Designing a minibinder against a BlaI/MecI/CopY family regulator

A phenylalanine on one of the target's helices stood at the center of the modelled binding site, amid a long hydrophobic surface edged with charged residues. The target was a BlaI/MecI/CopY family transcriptional regulator from Bacteroidota, possibly one domain of it, and the binder was a two-helix protein of 68 residues. All structures and binding changes described here were predicted by computation, not observed in experiments.

Target sequence: MSTEKNKSSDSLPTKGELEALKVLWKHGPSTVRFVHDLLTKDSKTVRYTSTLKMMQLMTEKGMLKRDESKMTHVYYALLEEKPTMATIANRFIQSMYNGSVSSLLVAFMDNKKSSAKEIEQVKAFLEQLDNQDESSLN

Starting binder: EISFEEFASAFRSLQHLLLLIGLLIIKKAKNDDDDDDEKEKLKKLFSSFKEEFEYYFLVFEMFLESNQ

Folding the sequences together gives this model.
Amino acid sequence: MSTEKNKSSDSLPTKGELEALKVLWKHGPSTVRFVHDLLTKDSKTVRYTSTLKMMQLMTEKGMLKRDESKMTHVYYALLEEKPTMATIANRFIQSMYNGSVSSLLVAFMDNKKSSAKEIEQVKAFLEQLDNQDESSLN
Amino acid sequence: EISFEEFASAFRSLQHLLLLIGLLIIKKAKNDDDDDDEKEKLKKLFSSFKEEFEYYFLVFEMFLESNQ
């Protein structure tokens, strides 16, 4: 059974969408130009029209609201930061806890006819990384 | 609910898996008798995890900033 009904937002924001939401959560309601200027400080390849189109689509998806009362439109985040971040984190942790990522890797290694020596070398390398973890992501 | 420590632990596991897949790709590239399908599967797996890593790295940074 298929219809042309639009669905409510039932997918997580993309990386680009989340970056735009981050700007709106931190700075409050903003124009596309303001968001684009902040995004291009970190990436010089994003075009203004790409940001405009993305924010228009986000509005259609219910992630943003647009105030058209002024000549330059102002966008508001409709998704709240804490619930959105919690949903993203929960989905990631469920993926890791269900073992789907680990199971995929284990199945791949079992399917490879890798020698026990090769497997031990990889395990030893992972153990060295764990011992060095105090400096890796700060 | 999800604690910062649980998220950080899961994120570190993803980082280690990405590194492991990268090492396997390097090792397979040195072995000429391997099937090209296996090398391509490893590259696709690496790309998929790399994209997930970058996405969740952004999420991790946002959690760090919210603690300020």

That phenylalanine, the target's F92, was initially surrounded by binder residues F7, A10, F11, L14 and Y56. Each candidate below was made from the best design so far and compared with it. Swaps always refer to the binder.

Candidate 1. L20F and Y55E were made together. Binder L20 had grazed target V122, while Y55 had hydrogen-bonded to the backbone of target P13 and rested against T14, K15, L18 and I88. The pair was computed to be unfavorable and was dropped. No reliable binding position emerged. Glutamate probably could not replace the ring's broad contact, although L20F may have contributed.

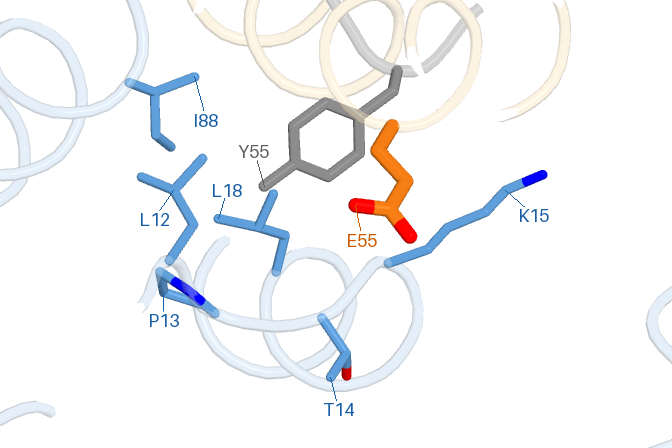
Y55E beside target P13, K15, L18 and I88, with the old side chain gray, the new one orange and target residues blue. Only one of the repeated predictions is pictured each time, with dashes for its possible hydrogen bonds; the discussion ignores those that don't recur across predictions.

Candidate 2. S9R and S66M replaced two serines that had no consistent contact with the target. This candidate came out ahead in the prediction and became the best design so far. The binder moved somewhat, with R9 brushing target Y97 and M66 lying against target E81, K82 and M85. Methionine plausibly extended the second helix's hydrophobic contact, though neither swap was tested alone.

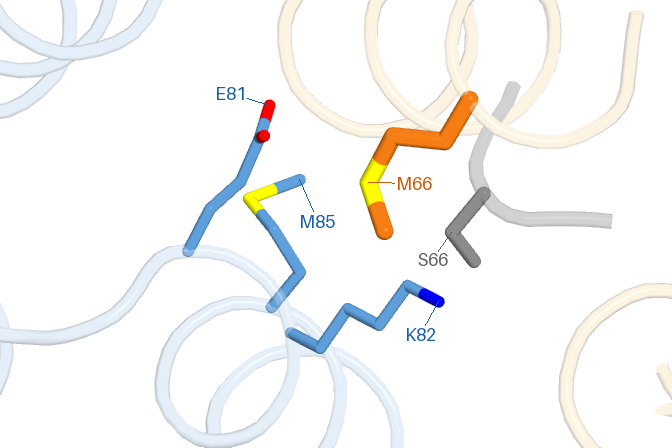
S66M near target E81, K82 and M85.

Candidate 3. K41A, Y55P, V59G and F63M all fell in the second helix. K41 had skimmed target N111, Y55 had occupied its site beside target P13, V59 had touched target M85 and I88, and F63 had met target M85 and A89. Binding was predicted to be much weaker, and the swaps were discarded. The complex could not be modelled with confidence. Proline and glycine both destabilize helices, and here they also removed contacting side chains, making them the likeliest culprits.

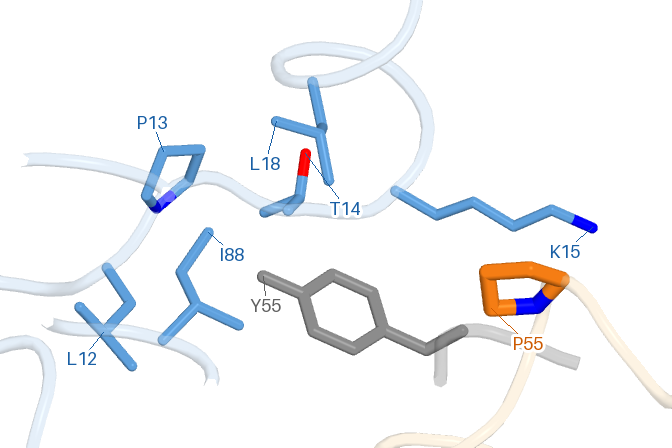
Y55P, laid onto the earlier design's pose, near target P13, K15, L18 and I88.

Candidate 4. I21W enlarged a residue touching target L105, and E38Q neutralized one lying against target K113. The combination was predicted to diminish binding and was not kept. W21 reached target F108 as well as L105, but Q38 only grazed target N111, and the binder shifted, separating its A10 from target M96. Either the tryptophan's bulk or the loss of negative charge near the target's lysines could have been responsible.

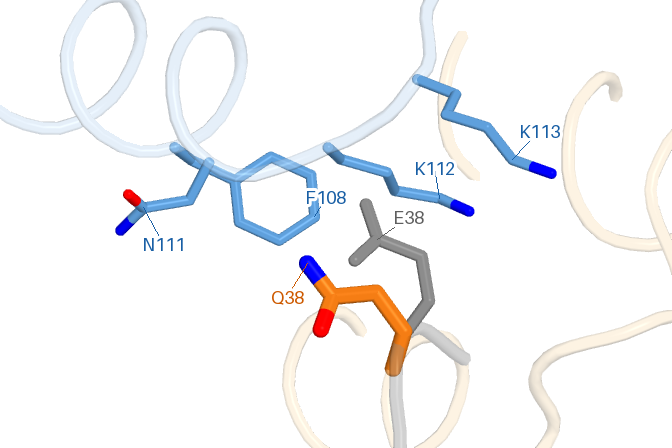
E38Q near target N111, K112 and K113.

Candidate 5. L14H altered a leucine nestled against target F92 and M96, and E65K reversed the charge of a glutamate paired with target K22. The candidate fell far behind in the prediction and was set aside. Its placement on the target was uncertain. Both swaps had plausible costs: histidine brought polar atoms into a hydrophobic patch, and lysine replaced attraction with repulsion.

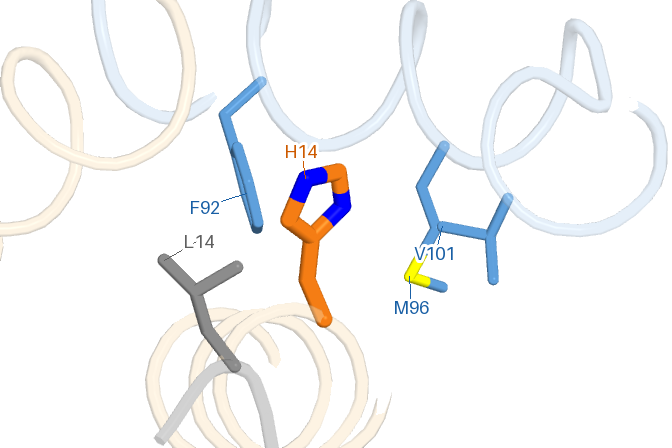
L14H beside target F92, M96 and V101.

Candidate 6. F7N, L17Y, L42Y and V59I came together. F7 had contacted target A89 and F92, L17 had touched target L105 and F125, L42 had brushed target F108, and V59 had met target M85 and I88. The set was computed to be strongly unfavorable and was rejected. Without a trustworthy model of the complex, the cause remained open. Asparagine may have stripped hydrophobic cover from target F92, or the larger side chains may have crowded the interface.

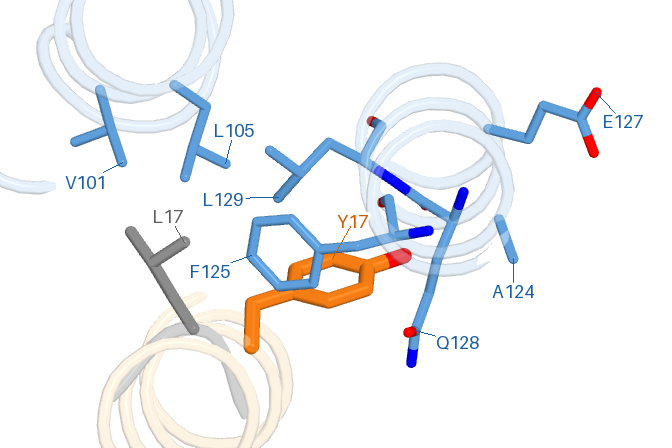
L17Y, laid onto the earlier design's pose, near target V101, L105, F125 and L129.

Candidate 7. S13K and K41D changed two lightly engaged residues: S13 had grazed target M96 and L129, and K41 target N111. The candidate was predicted to bind more tightly, and both swaps were carried forward. In a shifted arrangement, K13 formed salt bridges with target D130 and D133 and lay along M96 and Y97. D41 paired with target K112 and touched F108. Each new charge complemented its surroundings, which probably explained the gain, although their shares could not be separated.

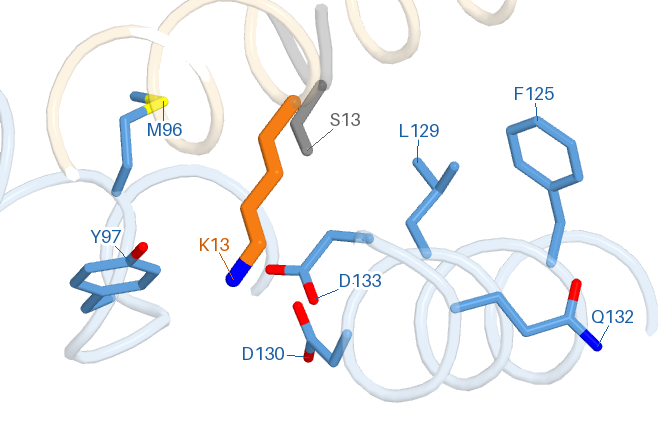
S13K near target M96, Y97, D130 and D133.

Candidate 8. L24R replaced a leucine touching target M109 and V122, while F60Y changed a residue with no steady target contact. These swaps came out behind in the prediction and were abandoned. Y60 remained unengaged, but R24 met target K112, hydrogen-bonded to S114 and formed a salt bridge with E118. Meanwhile the binder moved, and its K28 lost a salt bridge to that same glutamate. The new polar contacts apparently did not repay the leucine's lost hydrophobic ones.

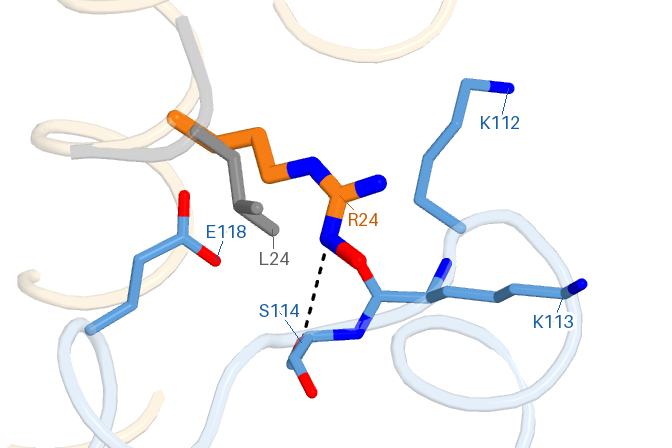
L24R, with the old binder laid onto the new pose, near target K112, S114 and E118.

Candidate 9. L17I and E38D were conservative swaps at residues touching target V101 and K112, respectively. Together they were predicted to boost binding, giving a new best design so far. I17 only brushed target V101 and L126, D38 stayed against target K112, and binder K28 lost its salt bridge with target E118. These contacts did not explain the improvement.

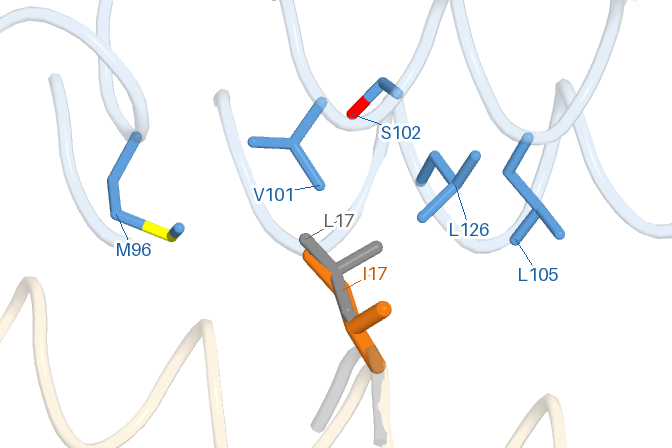
L17I among target V101, L105 and L126.

Candidate 10. L42M and L45P changed two leucines that both rested on target F108. Much weaker binding was predicted, so both leucines stayed. No dependable bound arrangement was found. Methionine is usually a mild substitute for leucine, whereas proline lacks the backbone NH needed for helical hydrogen bonding, so suspicion fell mainly on L45P.

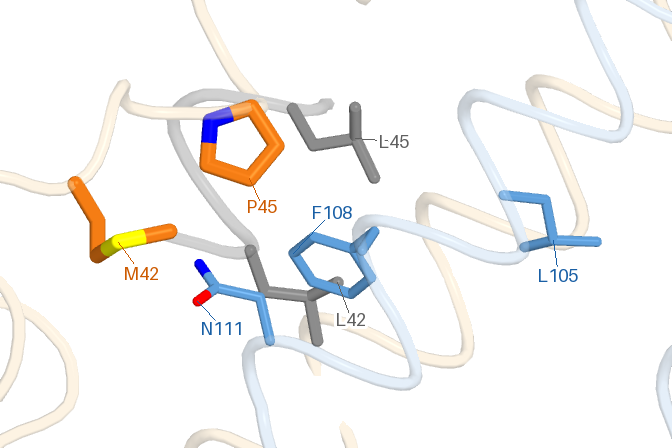
L45P and L42M near target L105, F108 and N111.

Candidate 11. E6T replaced a glutamate that skimmed target I93 and Y97, and Y56L replaced a tyrosine contacting target I88 and F92. The result was computed to be unfavorable and was not retained. T6 settled against target I93, but L56 kept only target F92, and binder D38 lost touch with target K112. Leucine may have been too short to span the surface that tyrosine had covered.

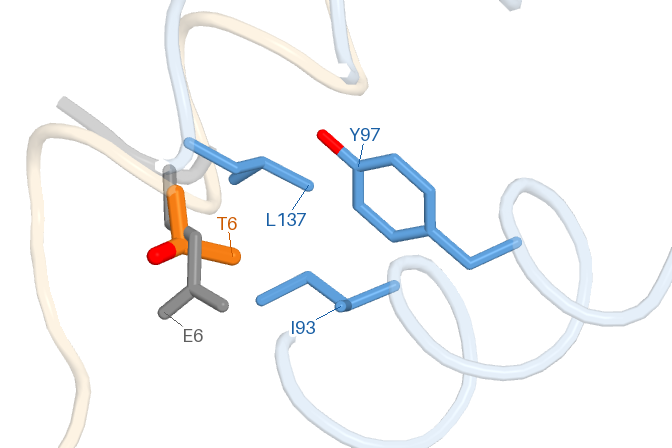
E6T near target I93, Y97 and L137.

Candidate 12. L20M was paired with Y55E. By now L20 lay against target L105, V122 and F125, while Y55 retained its hydrogen bond to target P13 and its neighboring contacts. The pair was predicted to diminish binding sharply and was dropped. As in candidate 1, the binder could not be placed reliably. The shared Y55E pointed toward loss of the tyrosine, although position 20 had changed both times.

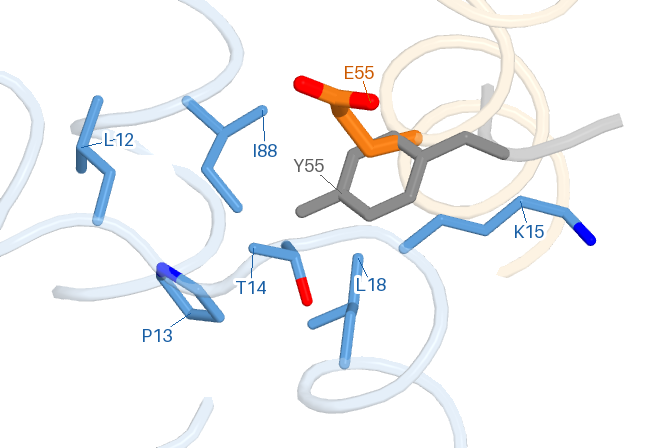
Y55E beside target P13, T14, K15, L18 and I88.

Candidate 13. F7I shortened a side chain touching target A89 and F92, and D38Q removed a charge beside target K112. This candidate was predicted to bind more weakly, leaving the best design so far unchanged. I7 retained target A89 but lost F92. Q38 hydrogen-bonded to target S114 instead of touching K112, and binder K28 regained target E118. Those gains seemingly did not offset losing the aromatic contact, the acid, or both.

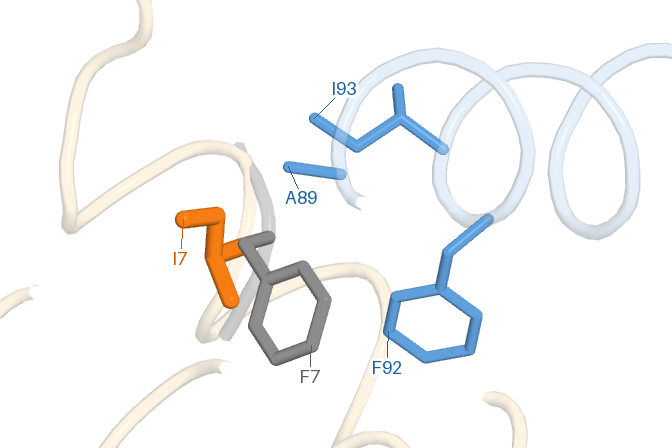
F7I beside target A89, F92 and I93.

Candidate 14. Y55L and M62T reduced two well-connected side chains. Y55 had reached from target P13 to I88, and M62 had contacted target L18, K22, W25 and M85. The prediction put this candidate far behind, and it was discarded. L55 kept only target K15 and L18, losing the backbone hydrogen bond. T62 hydrogen-bonded to target K22 and still touched M85, but no longer reached L18 or W25. Binder F63 and M66 also lost target M85, suggesting that this end of the helix had loosened.

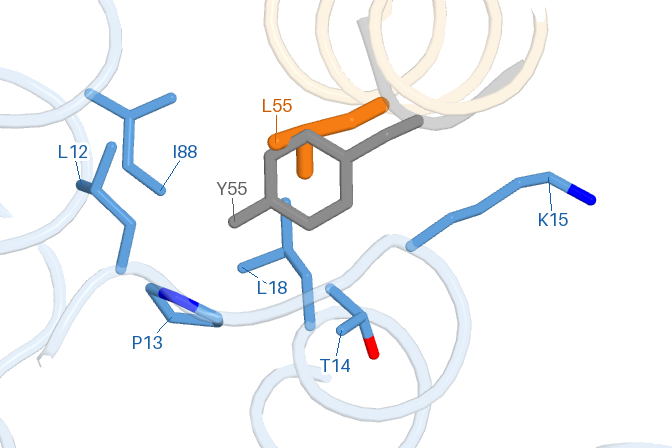
Y55L near target P13, K15, L18 and I88.

Candidate 15. E6L changed the glutamate grazing target I93 and Y97, and L20Y changed the leucine against target L105, V122 and F125. The swaps were computed to be favorable and were adopted. L6 lightly touched target I93 and L137, Y20 retained target V122 and F125, and binder I17 gained target L129. Some contacts elsewhere disappeared, including binder F11 with target F92. Leucine may have suited its nonpolar neighbors better than glutamate, but the contacts offered no clear explanation.

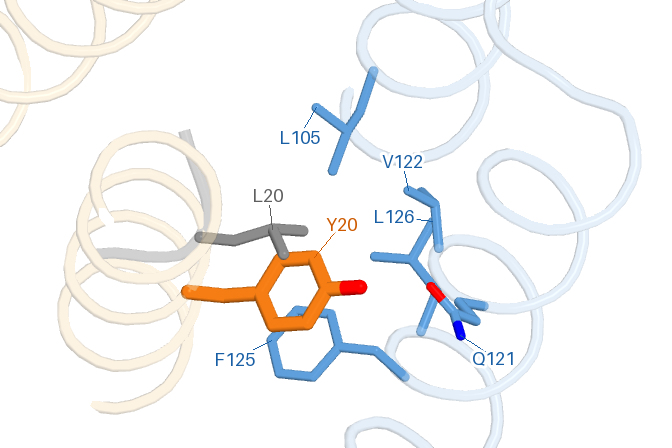
L20Y near target L105, V122 and F125.

Candidate 16. F11L, K28W, L45F and F63L were combined. F11 had brushed target F92, K28 had paired with target E118, L45 had touched target F108, and F63 had met target M85 and A89. The candidate came out ahead in the prediction, and all four swaps were kept. L11 settled against target F92, W28 against target M109 and K112, and F45 against target L104, L105 and F108, while L63 retained only target M85. Binder E1 also gained a backbone hydrogen bond with target N90. Broader hydrophobic coverage was a likely cause, though no single swap could be credited.

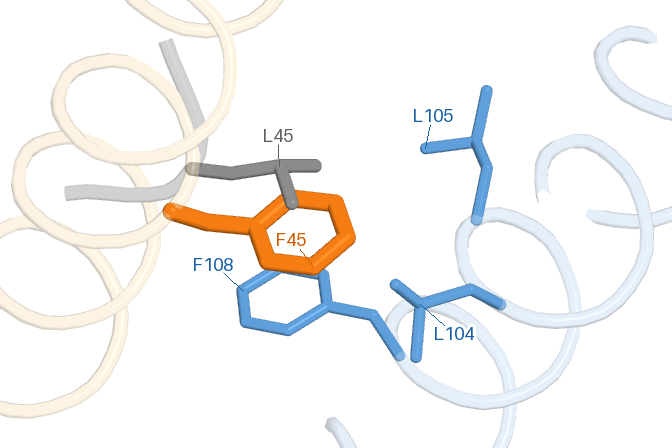
L45F beside target L104, L105 and F108.

Candidate 17. E1S changed the residue with that hydrogen bond to target N90, and H16A trimmed one touching target L129. Predicted binding was essentially unchanged, and the best design so far stood. S1 made no lasting contact, while A16 still reached target L129. Neither the terminal hydrogen bond nor the histidine ring appeared essential.

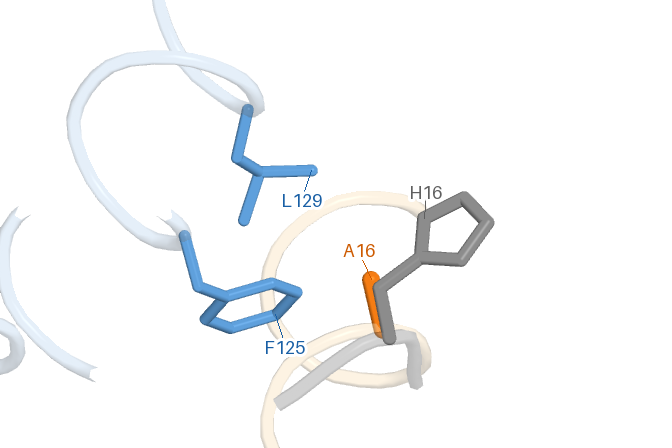
H16A near target F125 and L129.

Candidate 18. K13R, D41Y, F45K and L58P were made together. K13 had paired with target D130 and D133 and hydrogen-bonded to the M96 backbone. D41 had paired with target K112, F45 had covered target L104, L105 and F108, and L58 had touched target L18. The set was predicted to bind far more weakly and was rejected. No credible complex was obtained. Arginine preserved a charge, but the other swaps removed an acid, put a charge on a hydrophobic patch and placed proline in a helix, any of which could have been costly.

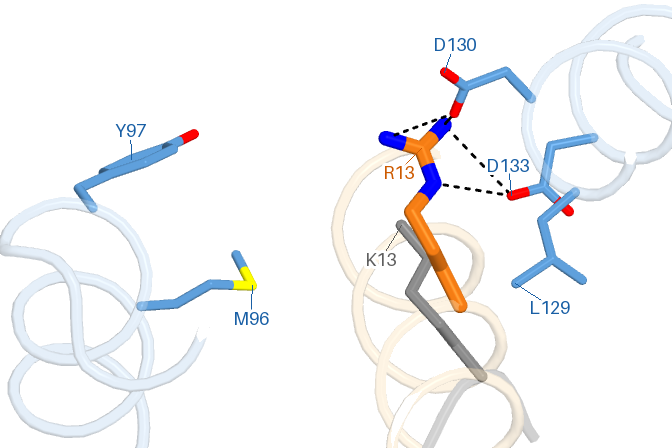
K13R near target M96, L129, D130 and D133.

The best design overall was candidate 16, which accumulated the swaps of candidates 2, 7, 9, 15 and 16. It had a confidently modelled interface and was predicted to bind far more tightly than the starting binder.

Final binder: EISFELFARALRKLQHILLYIGLLIIKWAKNDDDDDDDKEDLKKFFSSFKEEFEYYFLVFEMLLEMNQ

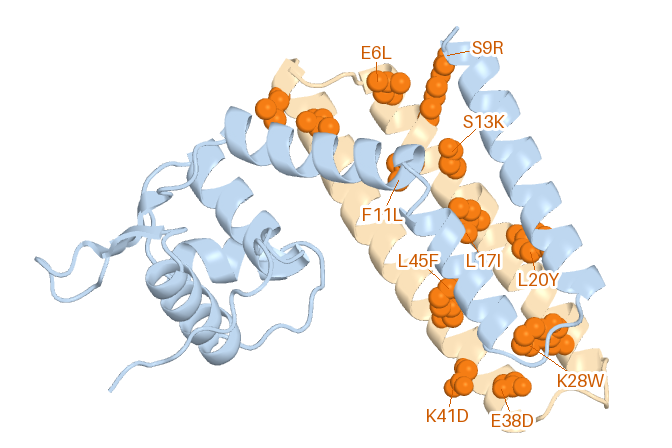
The final complex, with the target pale blue, the binder pale orange and side chains that differ from the start shown as orange spheres.

Because swaps came in groups, the lessons for individual positions remained inferences. The predictions favored continuous hydrophobic coverage: binder F7, L11, L14 and Y56 around target F92; I17, Y20, I21 and L24 along target L105, M109, V122 and F125; and large side chains at 28 and 45 beside target M109 and F108. Toward the end of the second helix, they favored tyrosine at 55, combining a broad ring with a hydrogen bond to target P13, and methionines at 62 and 66 around target M85.

At the edges, the predictions favored complementary charges: lysine at binder position 13 for target D130 and D133, aspartates at 38 and 41 for target K112, and glutamate at 65 for target K22. They disfavored candidates that put proline or glycine in the second helix, shrank binder F7, Y55, Y56 or M62, neutralized position 38, or traded hydrophobic contacts for polar ones, even when a new salt bridge resulted.